A surface made largely of prolines, glycines and short loops gives a binder few large side chains to grip. This site, on a putative bacterial 3-methyladenine DNA glycosylase, also had histidines and arginines along one side, so a binder had to cover nonpolar rings and exposed backbone while accommodating polar neighbors.

Target sequence: MQTARLTRDFFDRDTVVVARDLLGRILVRRFPDGTVARLRIVETEAYTPDGDTANHASRGPTPRTAPMFGPPGHAYVYMIYGKYHCFNIVTEGVGQGAAVLIRAAEPLEGVEILERHRPVRRRYDLTNGPGKLCIALNIDRSFTGHDCITSRHLWFEEGAPIPDDHVARTPRIGIDYAAEHDRLALKRMFIKSNPWVSK

Starting binder sequence: MMSKKEQIKKLAKEAMKLAKKLEKKFKKSKNKKKYKKLAAYFFFTGAYFLEELPYIKEEENKEDAIAYLKQNVKEIKKLLKK

Co-folded model of the target and the binder:
């Protein structure tokens, strides 16, 4: 069953608002062989414009960060530690340099495909982290610039809303290099008690 | 017939060239800071795709890169006409 796609207006909003509102929405991946996986987003992080020292784009466009300054609803994928990809969706208007990192998601459809890409002993390990998610979905740096509004192979759909009292907000993970104010800012959101949230 | 990789290379270089013209055109404008930032975005996004070109394997992802760069070139040309 296909649900309505999220529109560009959904992503053309304040990045913290988008990060919160993506919880419960569906990430959809259609693979080259025509098979489809659908996953409920359960954990996000907001990387905001101007002054967020955890956001590498905060100093303006560079060769590595420039795609974050593009139109909202486009993918930005980068590699960390030489091996793990992080899938971000660009937010706010052109020139802002803001994005939401999709950290974890619950598989709803196409689990067998994800398991082929990422064999695991425990099902929760399949997609309970940003690098794991990208491996399972076969997403790498070549997805940067991908328009998730119009795409036929990676996009977002509506999902069941998550009540505010089911949402946790914490500091972001892995940003020890950032200034203290930004390290402590509550810009990581996740669905409370959900077993697919990263550990 | 131009391959998708050749199209990406051509479009990225065109975007970078046009981005320099954009910054120059608005160098003395009251909106100088805005256009400097936009020009940097356009220029470095072109550079990004040139650097990543050897690593774009899937044909659909090459098509996505082409569409992205075409839209950027179109937008720069529009701004240059003002």
């Amino acid at each position: 069953m296909q649900t309505a796609r999220l529109t560009r207006d959904f992503f053309d909003r304040d990045t913290v608002v988008v990060a919160r509102d993506l919880l419960g929405r569906i990430l959809v991946r259609r693979f080259p062989d025509g098979t489809v996986a659908r996953l409920r987003i359960v954990e996000t992080e907001a990387y905001t414009p101007d002054g967020d020292t955890a956001n590498h784009a905060s100093r303006g466009p560079t060769p590595r960060t420039a795609p974050m300054f593009g139109p909202p609803g486009h993918a930005y994928v980068y590699m960390i530690y030489g091996k793990y990809h992080c899938f971000n969706i660009v937010t706010e208007g052109v020139g802002q340099g803001a994005a939401v990192l999709i950290r974890a998601a619950e598989p709803l459809e196409g689990v067998e495909i994800l398991e082929r890409h990422r064999p695991v002993r425990r099902r929760y390990d399949l997609t309970n982290g940003p690098g794991k998610l990208c491996i399972a979905l076969n997403i790498d740096r070549s997805f940067t610039g991908h328009d998730c509004i119009t795409s036929r192979h990676l996009w977002f759909e509506e999902g069941a809303p998550i009540p505010d009292d089911h949402v946790a907000r914490t500091p972001r993970i892995g940003i020890d290099y950032a200034a203290e104010h930004d390290r402590l800012a509550l810009k990581r959101m996740f669905i409370k008690s959900n077993p697919w949230v990263s550990k | 017939m131009m391959s998708k990789k050749e199209q990406i290379k051509k479009l990225a270089k065109e975007a970078m060239k046009l981005a320099k013209k954009l910054e120059k055109k608005f160098k003395k404008s009251k909106n100088k800071k805005k256009y400097k930032k936009l020009a940097a975005y356009f220029f470095f996004t072109g550079a990004y795709f040139l650097e990543e070109l050897p690593y774009i394997k899937e044909e659909e992802n090459k098509e996505d890169a082409i569409a992205y760069l075409k839209q950027n070139v179109k937008e720069i040309k529009k701004l240059l006409k003002k």

The binder, an 82-residue helical miniprotein, met the site mainly through its second and third helices. All structures and binding effects here were computed rather than measured, and may be mistaken. Each variant was compared with the parent, meaning the best design up to that point.

## Variant 1: T45A

T45, in the binder's second helix, rested against target A66. With alanine there, the variant performed about as well as the parent in silico and was not kept. A45 only grazed A66, while binder E60 and N61 lost contacts with target R30 and F143, respectively. The threonine apparently contributed little.

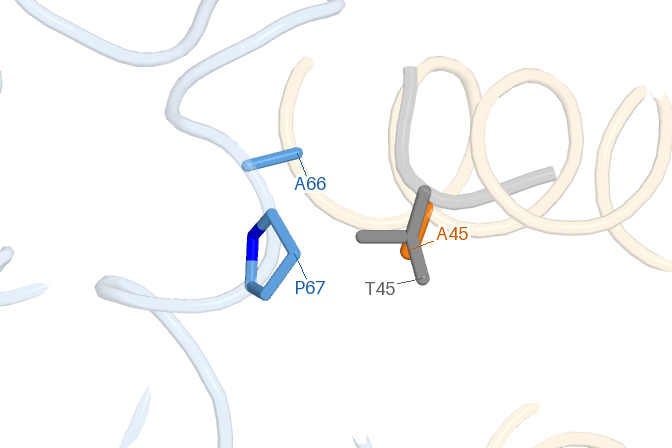
T45A near target A66 and P67, with the old side chain gray, the new one orange and target residues blue. Throughout, dashed lines are the polar contacts of just the one model drawn; the description keeps to bonds found in a majority of the models.

## Variant 2: Y68E

Binder Y68, in the third helix, lay against target P71, H74 and G145. Changing it to glutamate gave a variant that underperformed severely in silico and was dropped. No reliable bound arrangement emerged. A flexible, charged side chain was probably a poor substitute for a broad ring on this surface.

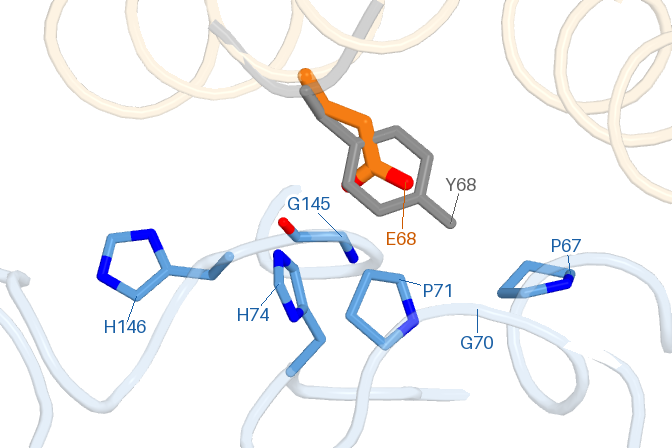
Y68E with target P67, G70, P71, H74, G145 and H146.

## Variant 3: Y68I

The same tyrosine, spanning target P71, H74 and G145, next became isoleucine. This variant also fell far below the parent in silico and was discarded. Its placement on the target was uncertain. Hydrophobicity alone seemed insufficient, perhaps because a short, branched side chain lacks tyrosine's reach and flat face.

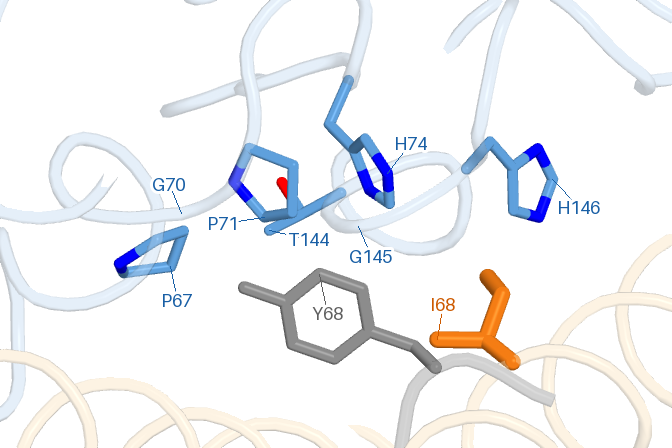
Y68I with target P67, G70, P71, H74, T144, G145 and H146.

## Variant 4: A47I

A47, in the binder's second helix, had no consistent contact with the target. The isoleucine variant outperformed the parent in silico and replaced it. I47 brushed target P63, and binder E60 lost its salt bridge to target R30. Extra nonpolar bulk beside the proline may have helped, although so light a contact hardly explained the gain.

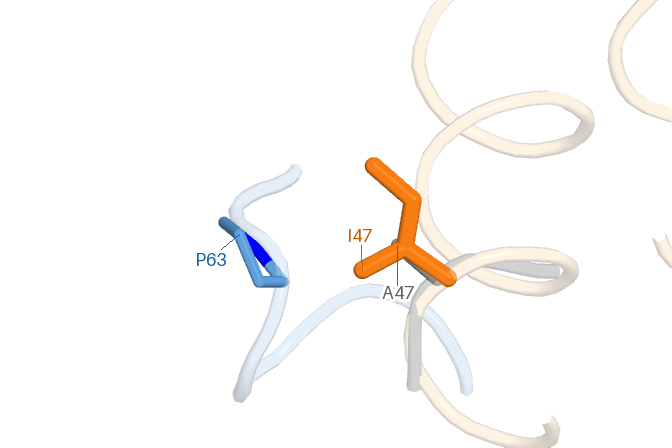
A47I beside target P63.

## Variant 5: K37R

In the new parent, second-helix K37 formed a salt bridge with target D50, leaned on P61 and F69, and hydrogen-bonded to the G95 backbone. Arginine made no appreciable difference in silico, so lysine stayed. R37 preserved these interactions and lay closer against G95, while binder E60 regained target R30. Either long, positive side chain seemed adequate.

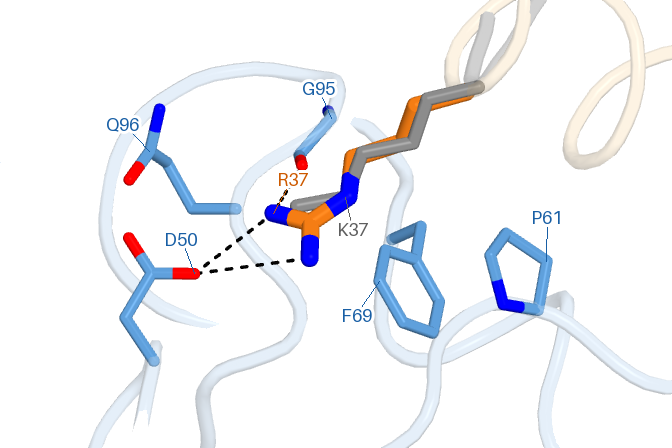
K37R with target D50, P61, F69, G95 and Q96.

## Variant 6: Y41F

Y41, in the binder's second helix, nestled among target A66, F69, G70 and V94. Removing its hydroxyl by mutation to phenylalanine made the variant underperform in silico, and it was set aside. F41 touched the same residues, and binder N61 even gained a hydrogen bond to target H146. The hydroxyl appeared to matter, but the contacts did not show why.

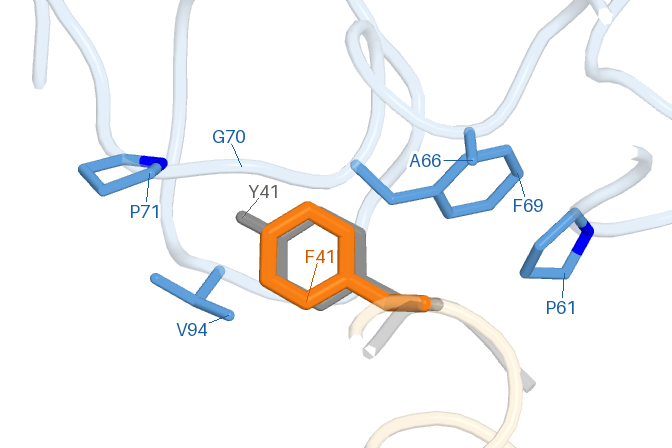
Y41F with target P61, A66, F69, G70, P71 and V94.

## Variant 7: E63Y

Binder E63, in the third helix, formed a salt bridge with target R152. A tyrosine here underperformed in silico and was not adopted. Y63 found no lasting partner, although binder I47 settled against target P63. The likely cost was giving up a charge pair for a ring with nothing to cover.

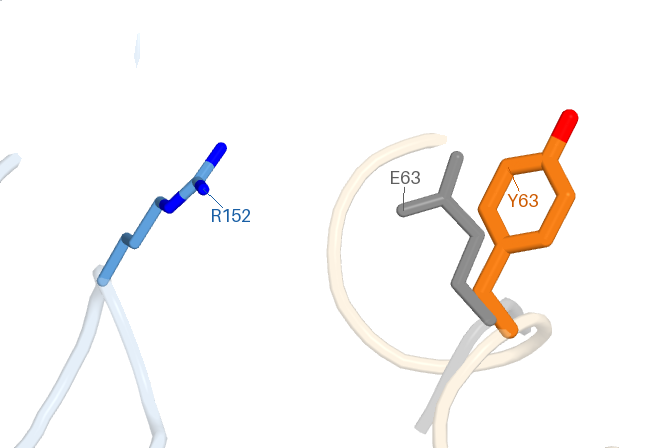
E63Y near target R152.

## Variant 8: N61Y

N61, in the binder's third helix, hydrogen-bonded to target S142 and touched both it and F143. In silico, the parent outperformed the tyrosine variant and was retained. Y61 left S142, hydrogen-bonded to target R29 and contacted F143, H146 and H153. Binder T45 also gained target A66 and P67, and binder E58 reached target P32. These additions apparently did not make up for losing asparagine's compact fit at S142.

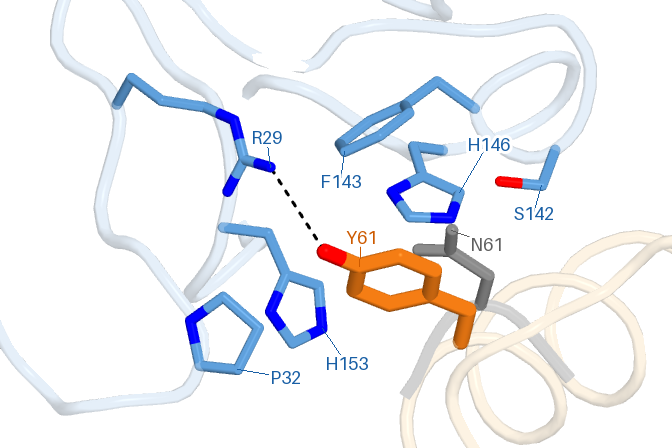
N61Y with target R29, P32, S142, F143, H146 and H153.

## Variant 9: F44Y

F44, in the binder's second helix, covered the target loop of P61, T62 and P63. The tyrosine variant was level with the parent in silico, and phenylalanine remained. Y44 covered the same stretch, suggesting that the ring did the work and the hydroxyl was merely tolerated.

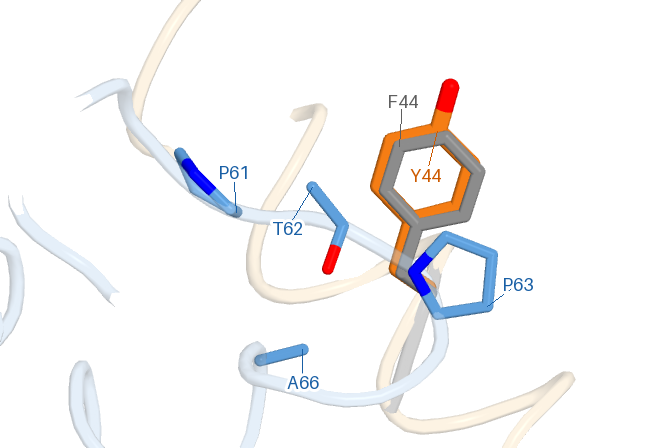
F44Y with target P61, T62, P63 and A66.

## Variant 10: E75M

Binder E75, late in the third helix, had no persistent target partner. With methionine in its place, the variant outperformed in silico and became the parent, now carrying A47I and E75M. M75 made glancing contact with target P71 and V94. A flexible, nonpolar side chain probably suited that hydrophobic edge better than a carboxylate, though the contact was slight.

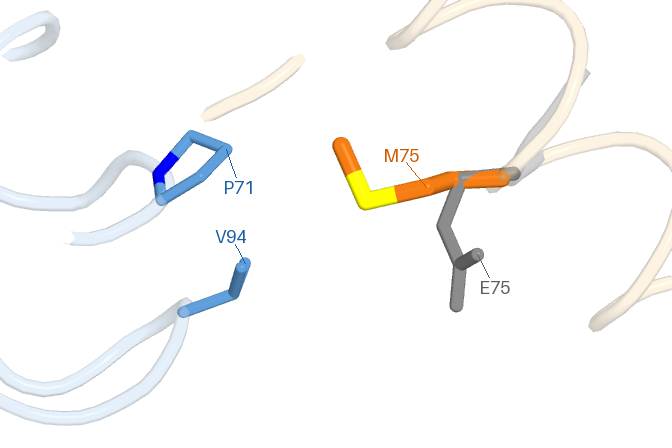
E75M near target P71 and V94.

## Variant 11: K37R

The arginine mutation was repeated in this parent, where binder K37 still engaged target D50, P61, F69 and the G95 backbone. Performance in silico was again essentially unchanged, and lysine was kept. R37 lost contact with F69 but held the rest, consistent with the charge and backbone hydrogen bond mattering more than side-chain shape.

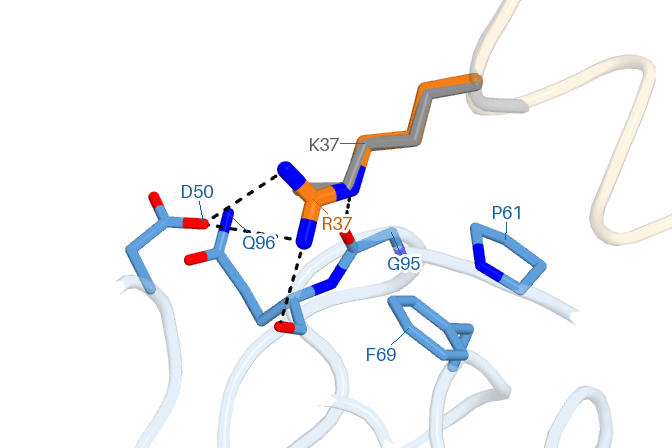
K37R in the parent carrying E75M, with target D50, P61, F69, G95 and Q96.

## Variant 12: E14K

E14, in the binder's first helix, made no regular contact with the target. Reversing its charge with lysine neither helped nor hurt in silico, and the parent stood. K14 also stayed clear of the target, which probably explained the indifference. A new salt bridge between binder E58 and target R29 brought no evident benefit.

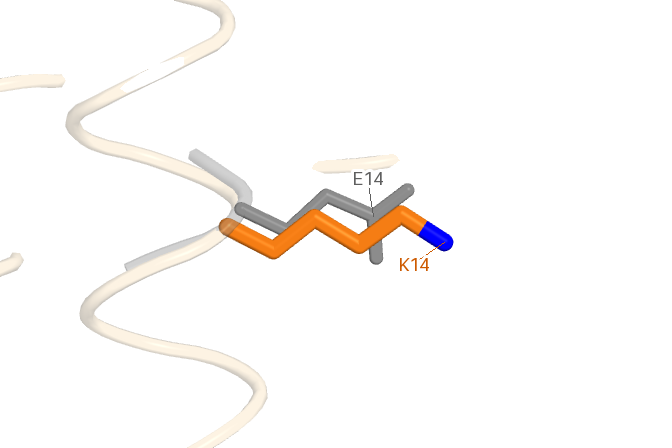
E14K, with no target residue close enough to be drawn.

## Variant 13: Y68H

Binder Y68, still against target P71, H74 and G145, was exchanged for histidine. The variant underperformed by a wide margin in silico and was rejected. H68 kept H74 and G145 and hydrogen-bonded to the G145 backbone, but lost P71. Elsewhere, binder K37 lost its hydrogen bond to target G95, binder Y48 gained one to the target R141 backbone, and binder E58 engaged target R29 and P32. Together with glutamate and isoleucine, this suggested a need for a large ring that reaches P71.

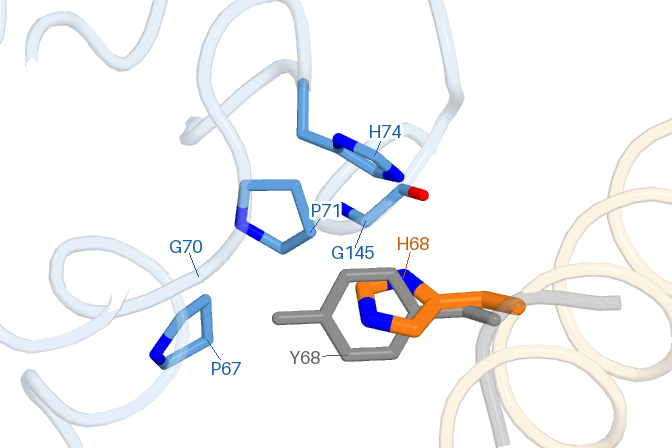
Y68H with target P67, G70, P71, H74 and G145.

## Variant 14: L38S

L38, in the binder's second helix, sat against target V94. Serine underperformed leucine in silico, so the mutation was not carried forward. S38 no longer held contact with the target, and neighboring binder K37 lost its salt bridge to target D50. A small polar group probably left the valine uncovered.

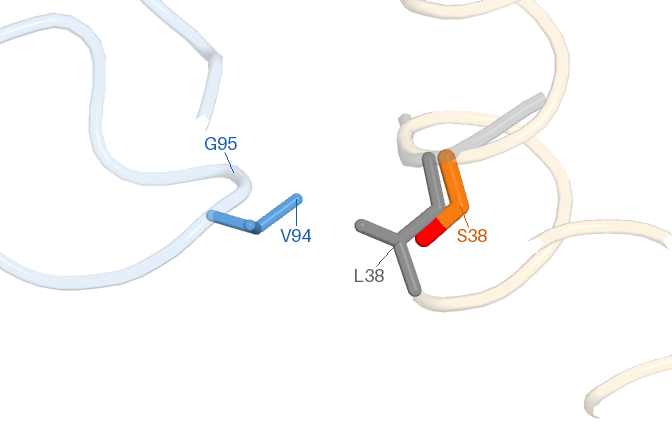
L38S near target V94 and G95.

## Variant 15: D64R

Binder D64, in the third helix, lay against target H146 and hydrogen-bonded to it and to H153. The arginine variant underperformed in silico and was dropped. R64 still touched H146 but made neither hydrogen bond, while binder E60 formed one with H153. A long, positive side chain may have been unwelcome among the histidines and near target R152.

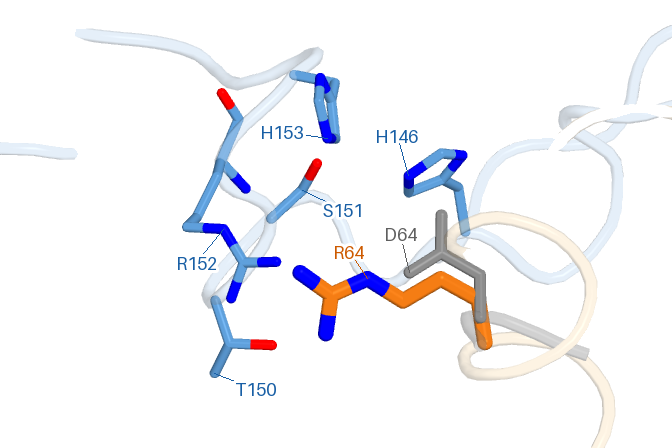
D64R with target H146, T150, S151, R152 and H153.

## Variant 16: D64A

The same aspartate, hydrogen-bonded to target H146 and H153, was shortened to alanine. This variant outperformed the parent in silico and took its place. A64 kept contact with H146, binder N61 gained a hydrogen bond to that histidine, and binder E60 formed a salt bridge with target R29. Binder K37 lost target D50, and binder I56 lost target S142. Since both alanine and arginine removed the aspartate's hydrogen bonds, their opposite outcomes probably reflected size or charge. Alanine may have left room for its neighbors while avoiding the cost of burying a charge.

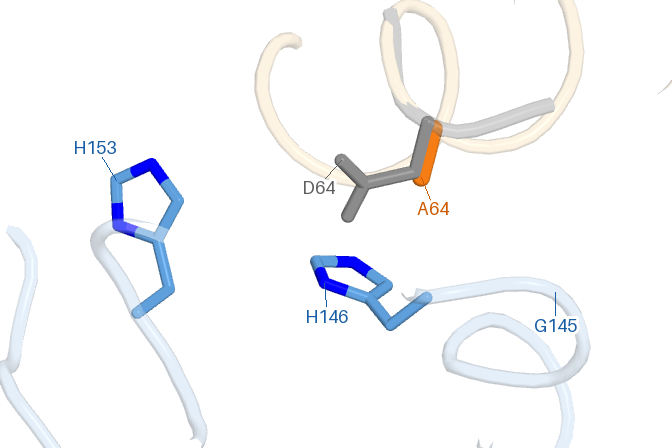
D64A with target G145, H146 and H153.

## The final design

The best design combined A47I, E75M and D64A. It far outperformed the starting binder in silico, and its interface was predicted with confidence. Neither I47 nor M75 was among its steady contacts, so their benefits remained partly unexplained.

Final binder sequence: MMSKKEQIKKLAKEAMKLAKKLEKKFKKSKNKKKYKKLAAYFFFTGIYFLEELPYIKEEENKEAAIAYLKQNVKMIKKLLKK

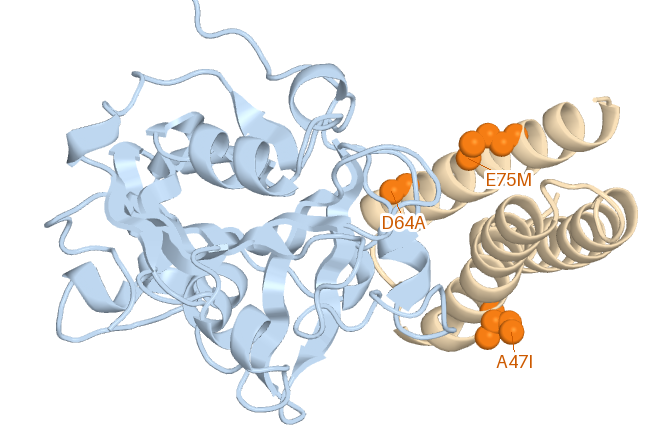
The final complex, with the target pale blue, the binder pale orange and side chains that differ from the start as orange spheres.

## What this target wants

The predictions favored large aromatic side chains over the target's proline-rich surface. Tyrosine at binder position 68 was the clearest requirement, with glutamate, isoleucine and histidine all far poorer. Position 41 preferred tyrosine to phenylalanine, whereas 44 accepted either. Around these rings, the models favored leucine at 38 against target V94, isoleucine at 47, methionine at 75, and lysine or arginine at 37 beside the target G95 backbone.

On the polar side, the predictions favored asparagine at binder position 61 for target S142 and H146, glutamate at 63 near target R152, and a small, neutral alanine at 64. Binder Y48 against target P67 and T144, E52 and Y55 against target R141, and E60 against target R29 and H153 also formed part of the modelled interface, but were never varied. The changes to avoid, on these predictions, were a smaller side chain at 68, serine at 38, tyrosine at 61 or 63, and arginine at 64.